The target was the ribosome maturation factor RimM from Thermodesulfobacteriota.

Target sequence: MDQSRKIPIGKVARAHGIKGEVKVLPYPLLNFEVITRIPRFYRRLGREDYEILEVEKFRPAPGEGYLFKFKGIDDRDAAEKLHDIELFVNLEDLPPKEENEFYVFELIGLKVILPDGKELGEVVGLMPVGPYELLEVRVEPRKTIYLPMVEDIISEIDLKKGVIYATPPPDLLESQL

Starting minibinder: QRRRGKMTEEKKELIKEIYRFLKKNKKSKWGFSKEELEEQIEFFALLVDPEQLLLYKVRIKKQ

Structure prediction before any mutation:
């Protein structure tokens, strides 16, 4: 686990009220339970320079997003200085996840291995489009293919070995190669 | 070089082919209409920065 890594999670939209609350909007598609379990956020001041925003309390916002009160941000003037900042989380502050769940950042860089033991390629991303998530796999320096994240195609993800075992149907592979 | 927030026609056709393959094998449990699928494709192509998805959680889906 890279303890120094900060990952973006959303933005401060604007100050709310007069007692230092700010409206936080998570980026689209992110699981909202993650943001409600984060004890502190970070704002980037420089390349490896972050200011900590410790969570004092939070509540659901009217409409969308969440209202957060950060320690030391106690009035509207202070809250307005946080307008439009991007919020980051430290990996060590992420809540526990289920054994069969994976963050996208954990999948990037994994090697995709076929049943015959050959390496198909390396994961470079994921597209949650339509009824499925599509794993983006770089098979050559300038060629990416897509594999649906379904049990008939993706049989196992082993984060410790850095490997995804996949059995893509030959016609699915050939249509993309 | 990627076209940030833009879905190429090639990518759209590939996604449709994958969807047709999954539907042929009775893997379309999620029930998106054609219009809903196209809306999701356009939303993703226009609005999503890959870095904004790093904390998205996924599971291997049953069929």

All structures and outcomes described here came from prediction, and none was measured.

The first trial changed binder leucine 22 to tryptophan and was computed to be neutral. In the first helix, leucine had touched target Tyr132 and Pro148, while the larger ring met Leu134 and Pro148. The starting design remained the current lead.

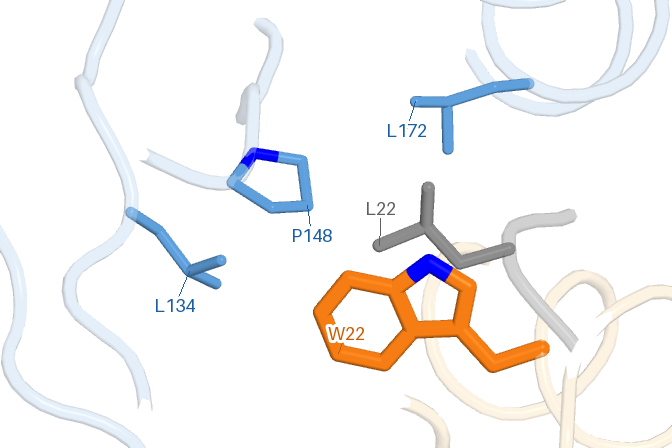
Leucine 22 (gray) to tryptophan (orange), with target Leu134, Pro148 and Leu172 (blue). Each close-up shows one of several predicted models, with close polar atoms joined by dashes; the text follows the consensus of the predictions, so the two can differ.

Changing glutamine 52 to methionine also made no clear difference in silico and was set aside. Polar or nonpolar, this third-helix side chain rested against target Tyr27.

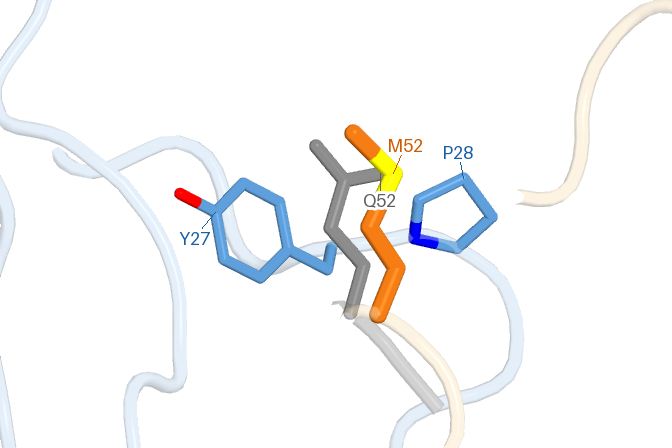
Glutamine 52 to methionine, beside target Tyr27 and Pro28.

Isoleucine 15 to tryptophan, leucine 22 to methionine and lysine 61 to leucine together matched the current lead in silico and were not kept. In the first helix, Trp15 added target Gly130 and Met22 retained leucine's partners. In the binder's tail, Leu61 lost a salt bridge to target Glu133 but reached Tyr132 and preserved the backbone hydrogen bonds to Met149 and Glu151.

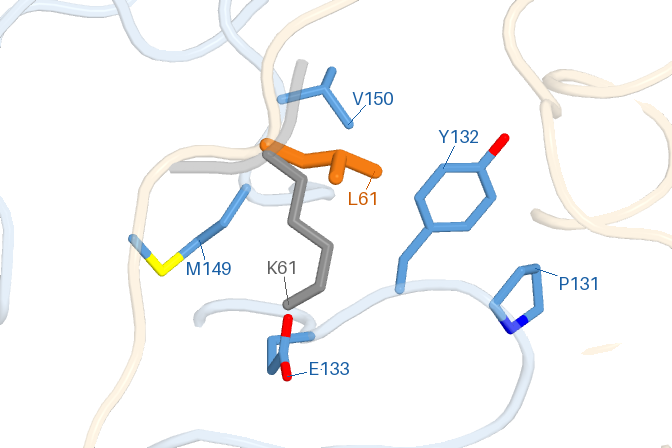
Lysine 61 to leucine, with target Tyr132, Glu133 and Val150.

Arginine 59 to methionine was computed to be neutral, so arginine stayed. This tail position lost its salt bridge to target Glu101 and now only grazed the surface, suggesting that the charge pair was dispensable.

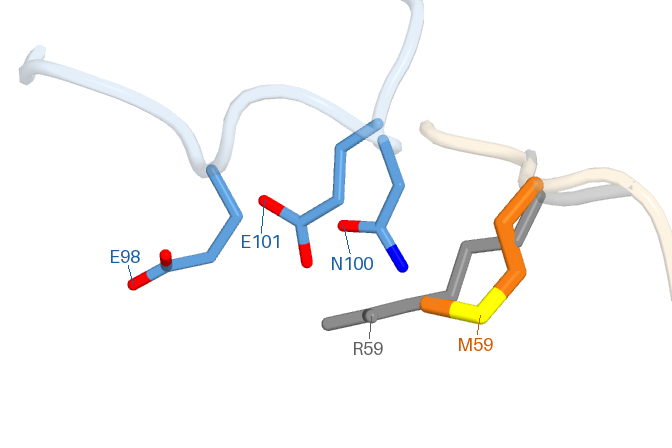
Arginine 59 to methionine, near target Asn100 and Glu101.

With phenylalanine 43 to isoleucine, neither the prediction nor the current lead changed appreciably. The second-helix ring had only brushed target Leu29, and isoleucine found no lasting partner.

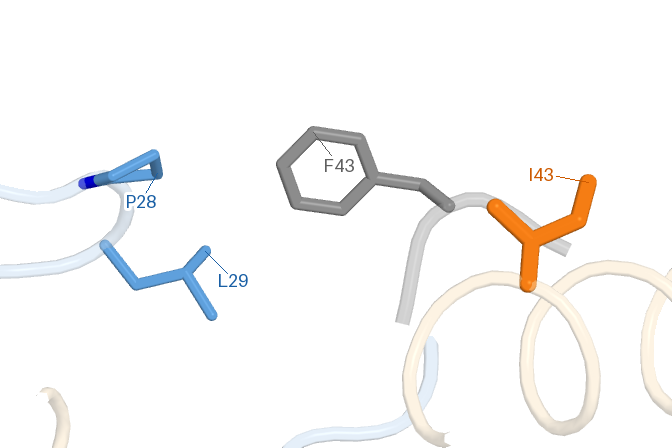
Phenylalanine 43 to isoleucine, near target Pro28 and Leu29.

The next trial combined leucine 22 to alanine, tryptophan 30 to valine and glutamine 63 to tyrosine, and tied in silico. Binder Ala22 lost target Pro148, and loop residue Val30 lost target Tyr132. The binder's terminal Tyr63 traded target Asp152 for Tyr132, Val150 and the Pro131 backbone. Gains may have offset losses, and none of the changes was retained.

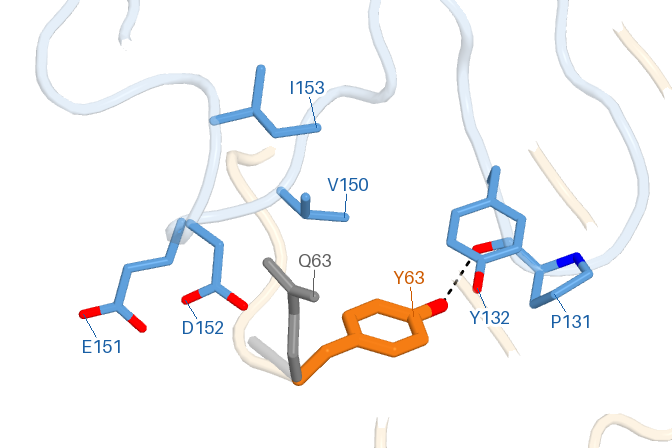
Glutamine 63 to tyrosine, with target Pro131, Tyr132, Val150 and Asp152.

Methionine 7 to histidine had little computed effect and was dropped. This loop position ahead of the first helix lost its contact with target Met127, which apparently contributed little.

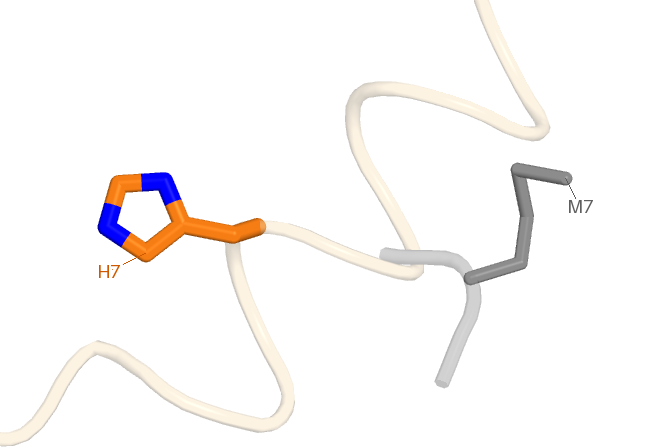
Methionine 7 to histidine, with no target residue near enough to show.

Leucine 55 to tryptophan came out level in silico. At the start of the binder's tail, leucine already sat among target Ile7, Ile9, Leu30, Leu94 and Phe105. Tryptophan added Val89, Tyr103 and a hydrogen bond to the Pro8 backbone, but leucine seemed sufficient for this hydrophobic patch and stayed.

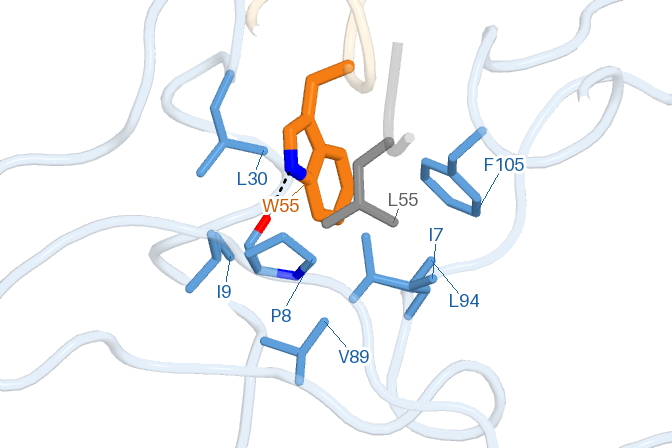
Leucine 55 to tryptophan, among target Ile7, Pro8, Ile9, Val89 and Phe105.

Phenylalanine 21 to tryptophan was computed to be strongly favorable and became the current lead. From the first helix, phenylalanine had scarcely reached target Pro169 and Asp171. Tryptophan lay against both and Leu172, and hydrogen-bonded to Asp171. Its broader ring and NH donor probably suited this partly hydrophobic, partly acidic surface. Nearby, binder Ile15 gained target Tyr146, and binder Tyr19 gained target Val129.

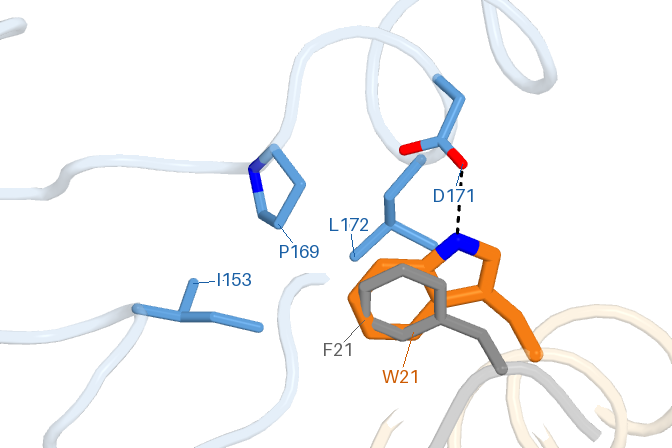
Phenylalanine 21 to tryptophan, with target Pro169, Asp171 and Leu172.

Leucine 22 to phenylalanine, tryptophan 30 to phenylalanine and valine 58 to arginine together underperformed severely in silico and were discarded. Binder Leu22 had touched target Tyr132 and Pro148, and binder Trp30 target Pro131. The tail's Val58 had nestled among target Phe102, Leu126, Glu133 and Met149. The variant could not be placed reliably, leaving no new contacts to interpret. A long, charged arginine in that mostly nonpolar site was a plausible but unisolated cause.

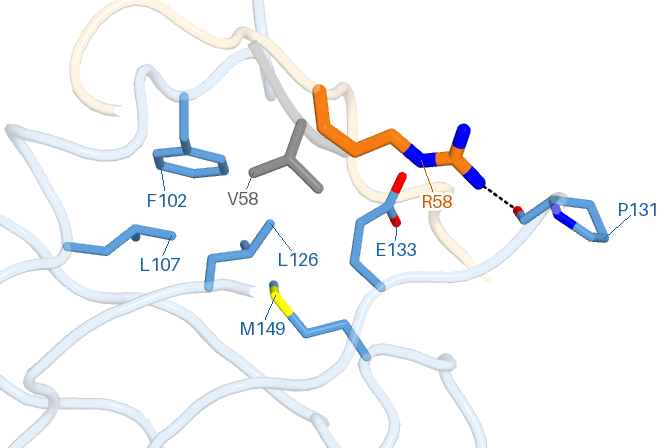
Valine 58 to arginine, with target Phe102, Leu126, Glu133 and Met149.

A trial of tyrosine 19 to phenylalanine, glutamate 51 to phenylalanine and valine 58 to leucine was computed to be unfavorable, and the current lead stood. Lacking a hydroxyl, first-helix Phe19 lost hydrogen bonds to the backbone of target Val129 and Tyr132, and it also left Gly130 and Pro131. Third-helix Phe51 settled against target Pro8, while binder Leu58 kept valine's partners. The lost bonds or crowding at position 58 could have been responsible.

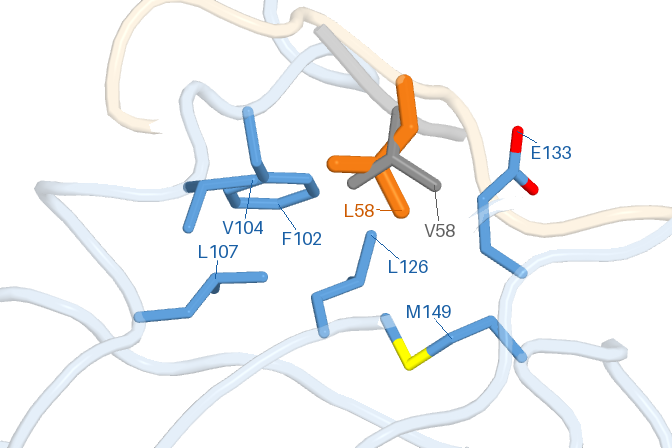
Valine 58 to leucine, among target Phe102, Leu126, Glu133 and Met149.

Lysine 27 to tyrosine was neutral in silico and was not adopted. This previously unengaged binder loop position reached target Val150, while binder Leu22 slipped off target Tyr132.

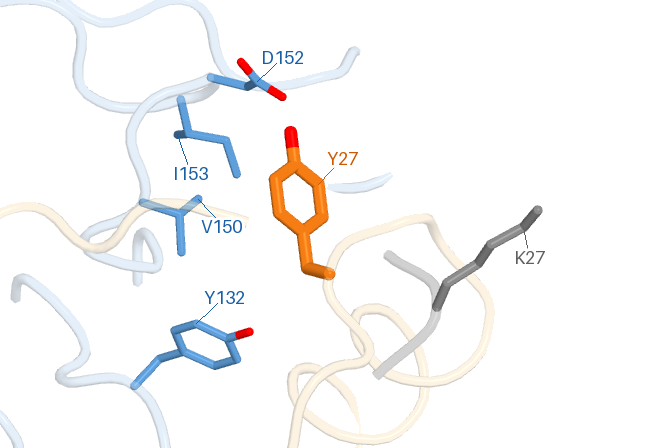
Lysine 27 to tyrosine, near target Tyr132, Val150 and Asp152.

For glutamate 17 to lysine, the computed result was again a tie, so glutamate remained. It had lacked a steady partner from its place in the first helix, and lysine's new hydrogen bond to the backbone of target Ser175 brought no evident benefit.

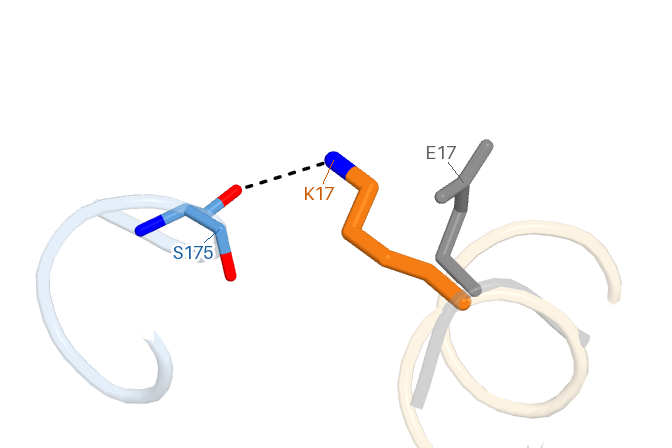
Glutamate 17 to lysine, beside target Ser175.

Valine 48 to isoleucine underperformed in silico and was rejected. In the loop after the second helix, valine had made no consistent contact, whereas isoleucine touched target Pro28. Binder Tyr19 lost its packing against target Tyr132, but these small shifts did not clearly explain the decline.

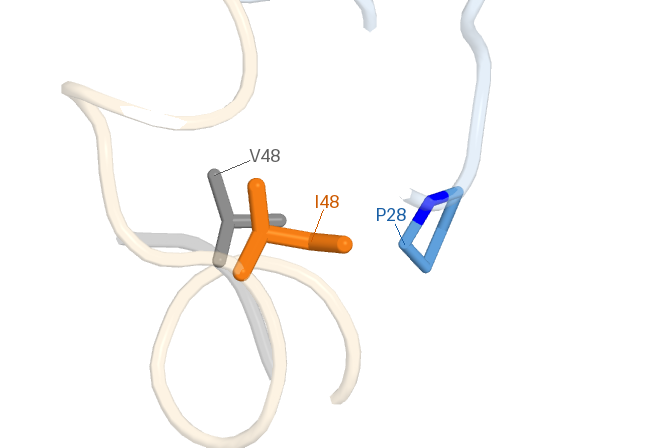
Valine 48 to isoleucine, beside target Pro28.

Shortening glutamine 63 to asparagine left the prediction about where it was, and the current lead stayed. The binder's last residue went from skimming target Glu151 and Asp152 to a backbone hydrogen bond with Glu151, perhaps worth little at a flexible chain end.

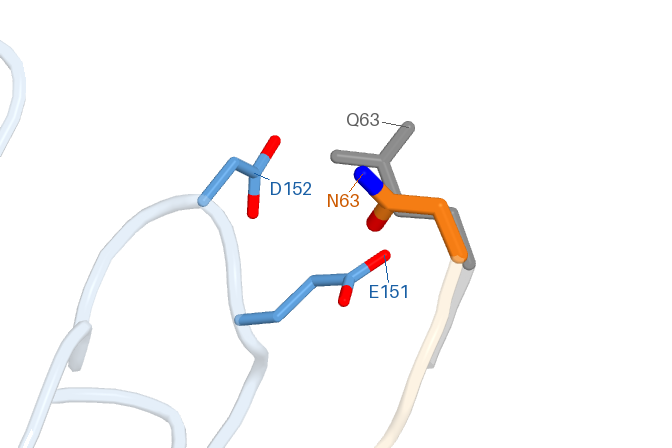
Glutamine 63 to asparagine, with target Glu151 and Asp152.

Lysine 11 to glutamine, leucine 14 to asparagine and tyrosine 56 to arginine together outperformed the current lead in silico, and all were carried forward. In the first helix, Gln11 replaced a salt bridge to target Glu136 with hydrogen bonds to Glu136 and Thr144, and touched Tyr146. Binder Asn14 gave up target Tyr146 but kept Gln176. In the tail, Arg56 turned tyrosine's hydrogen bond with target Glu133 into a salt bridge, bonded to the Leu29 backbone and stayed paired with Val104, though it shed some packing. Better polar matching may have helped, but no single change could be credited.

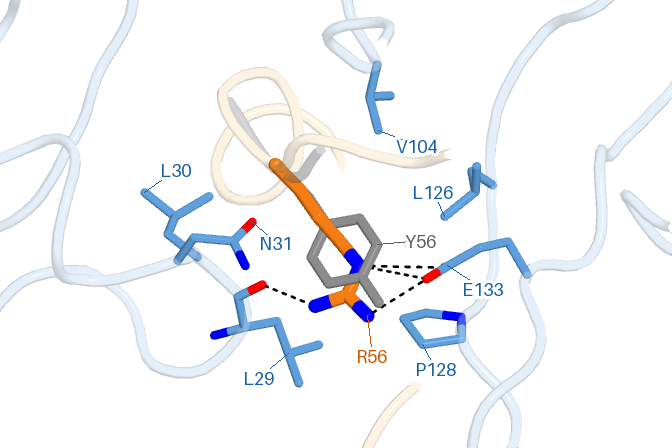
Tyrosine 56 to arginine, with target Leu29, Val104, Pro128 and Glu133.

Combining isoleucine 15 to alanine, isoleucine 18 to tryptophan and arginine 59 to leucine was computed to be strongly unfavorable, and the set was dropped. In the first helix, Ala15 lost target Leu134 and Tyr146. Binder Trp18 left target Tyr146, Pro148 and Leu172 for Val129 and Tyr132, and binder Leu59 lost the salt bridge to target Glu101. Since methionine at position 59 had earlier been tolerated, disturbed helix packing seemed the likelier cause.

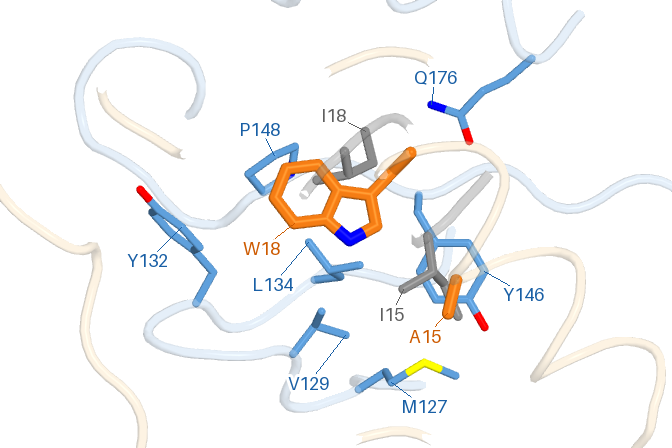
Isoleucine 18 to tryptophan and isoleucine 15 to alanine, with target Met127, Tyr132, Leu134 and Tyr146.

Isoleucine 18 to valine outperformed the current lead in silico and replaced it. Valine kept the same target partners, Leu134, Tyr146, Pro148 and Leu172. Binder Gln11 gained a hydrogen bond to target Tyr146, although binder Ile15 lost target Leu134. The smaller side chain may have let the helix seat more comfortably.

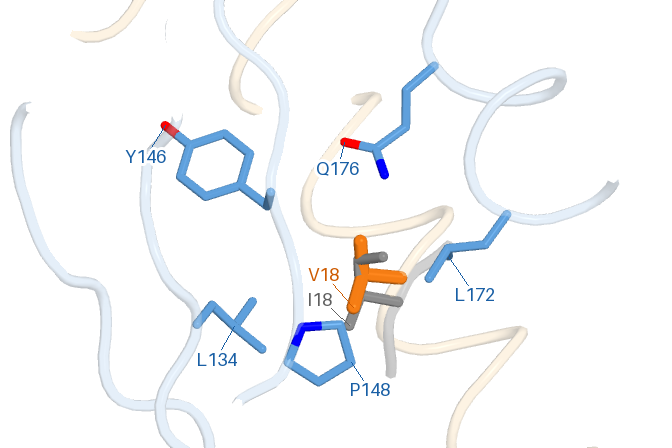
Isoleucine 18 to valine, among target Leu134, Tyr146, Pro148 and Leu172.

The best design overall carried Gln11, Asn14, Val18, Trp21 and Arg56. It far outperformed the starting design in silico, with a confidently predicted interface.

Final sequence: QRRRGKMTEEQKENIKEVYRWLKKNKKSKWGFSKEELEEQIEFFALLVDPEQLLLRKVRIKKQ

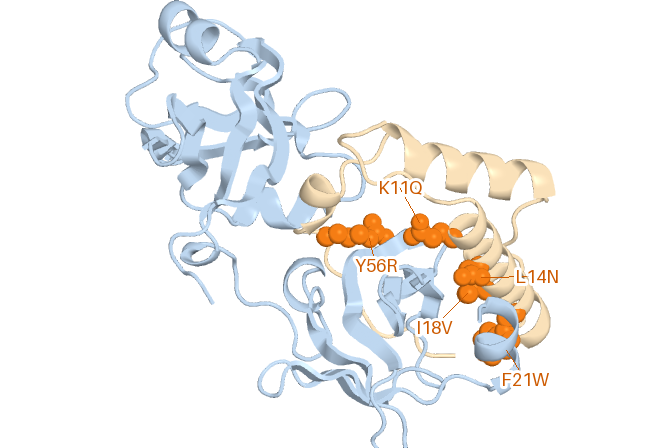
The final complex, with the target pale blue, the binder pale orange and the changed side chains as orange spheres.

The predictions favored a binder that held this target through both its first helix and its extended tail. On the helix, the clearest preferences were tryptophan at position 21, against target Pro169 and Leu172, and a compact hydrophobe at 18, against target Leu134, Tyr146 and Pro148. Binder Trp21 no longer bonded to target Asp171 in the final model, so its packing may have mattered more. Amides at binder positions 11 and 14 and arginine at 56, facing target Glu133, were favored as a group.

The tail retained backbone pairing with target Phe102, Val104, Phe105, Met149 and Glu151, supported by aliphatic side chains at binder positions 54, 55, 58 and 60. The predictions disfavored isoleucine at binder position 48 and, on the evidence of combined changes only, larger residues at 18 or 58, alanine at 15 and removal of the hydroxyl at 19. Extra contacts at positions 27, 55 and 63 brought no computed advantage.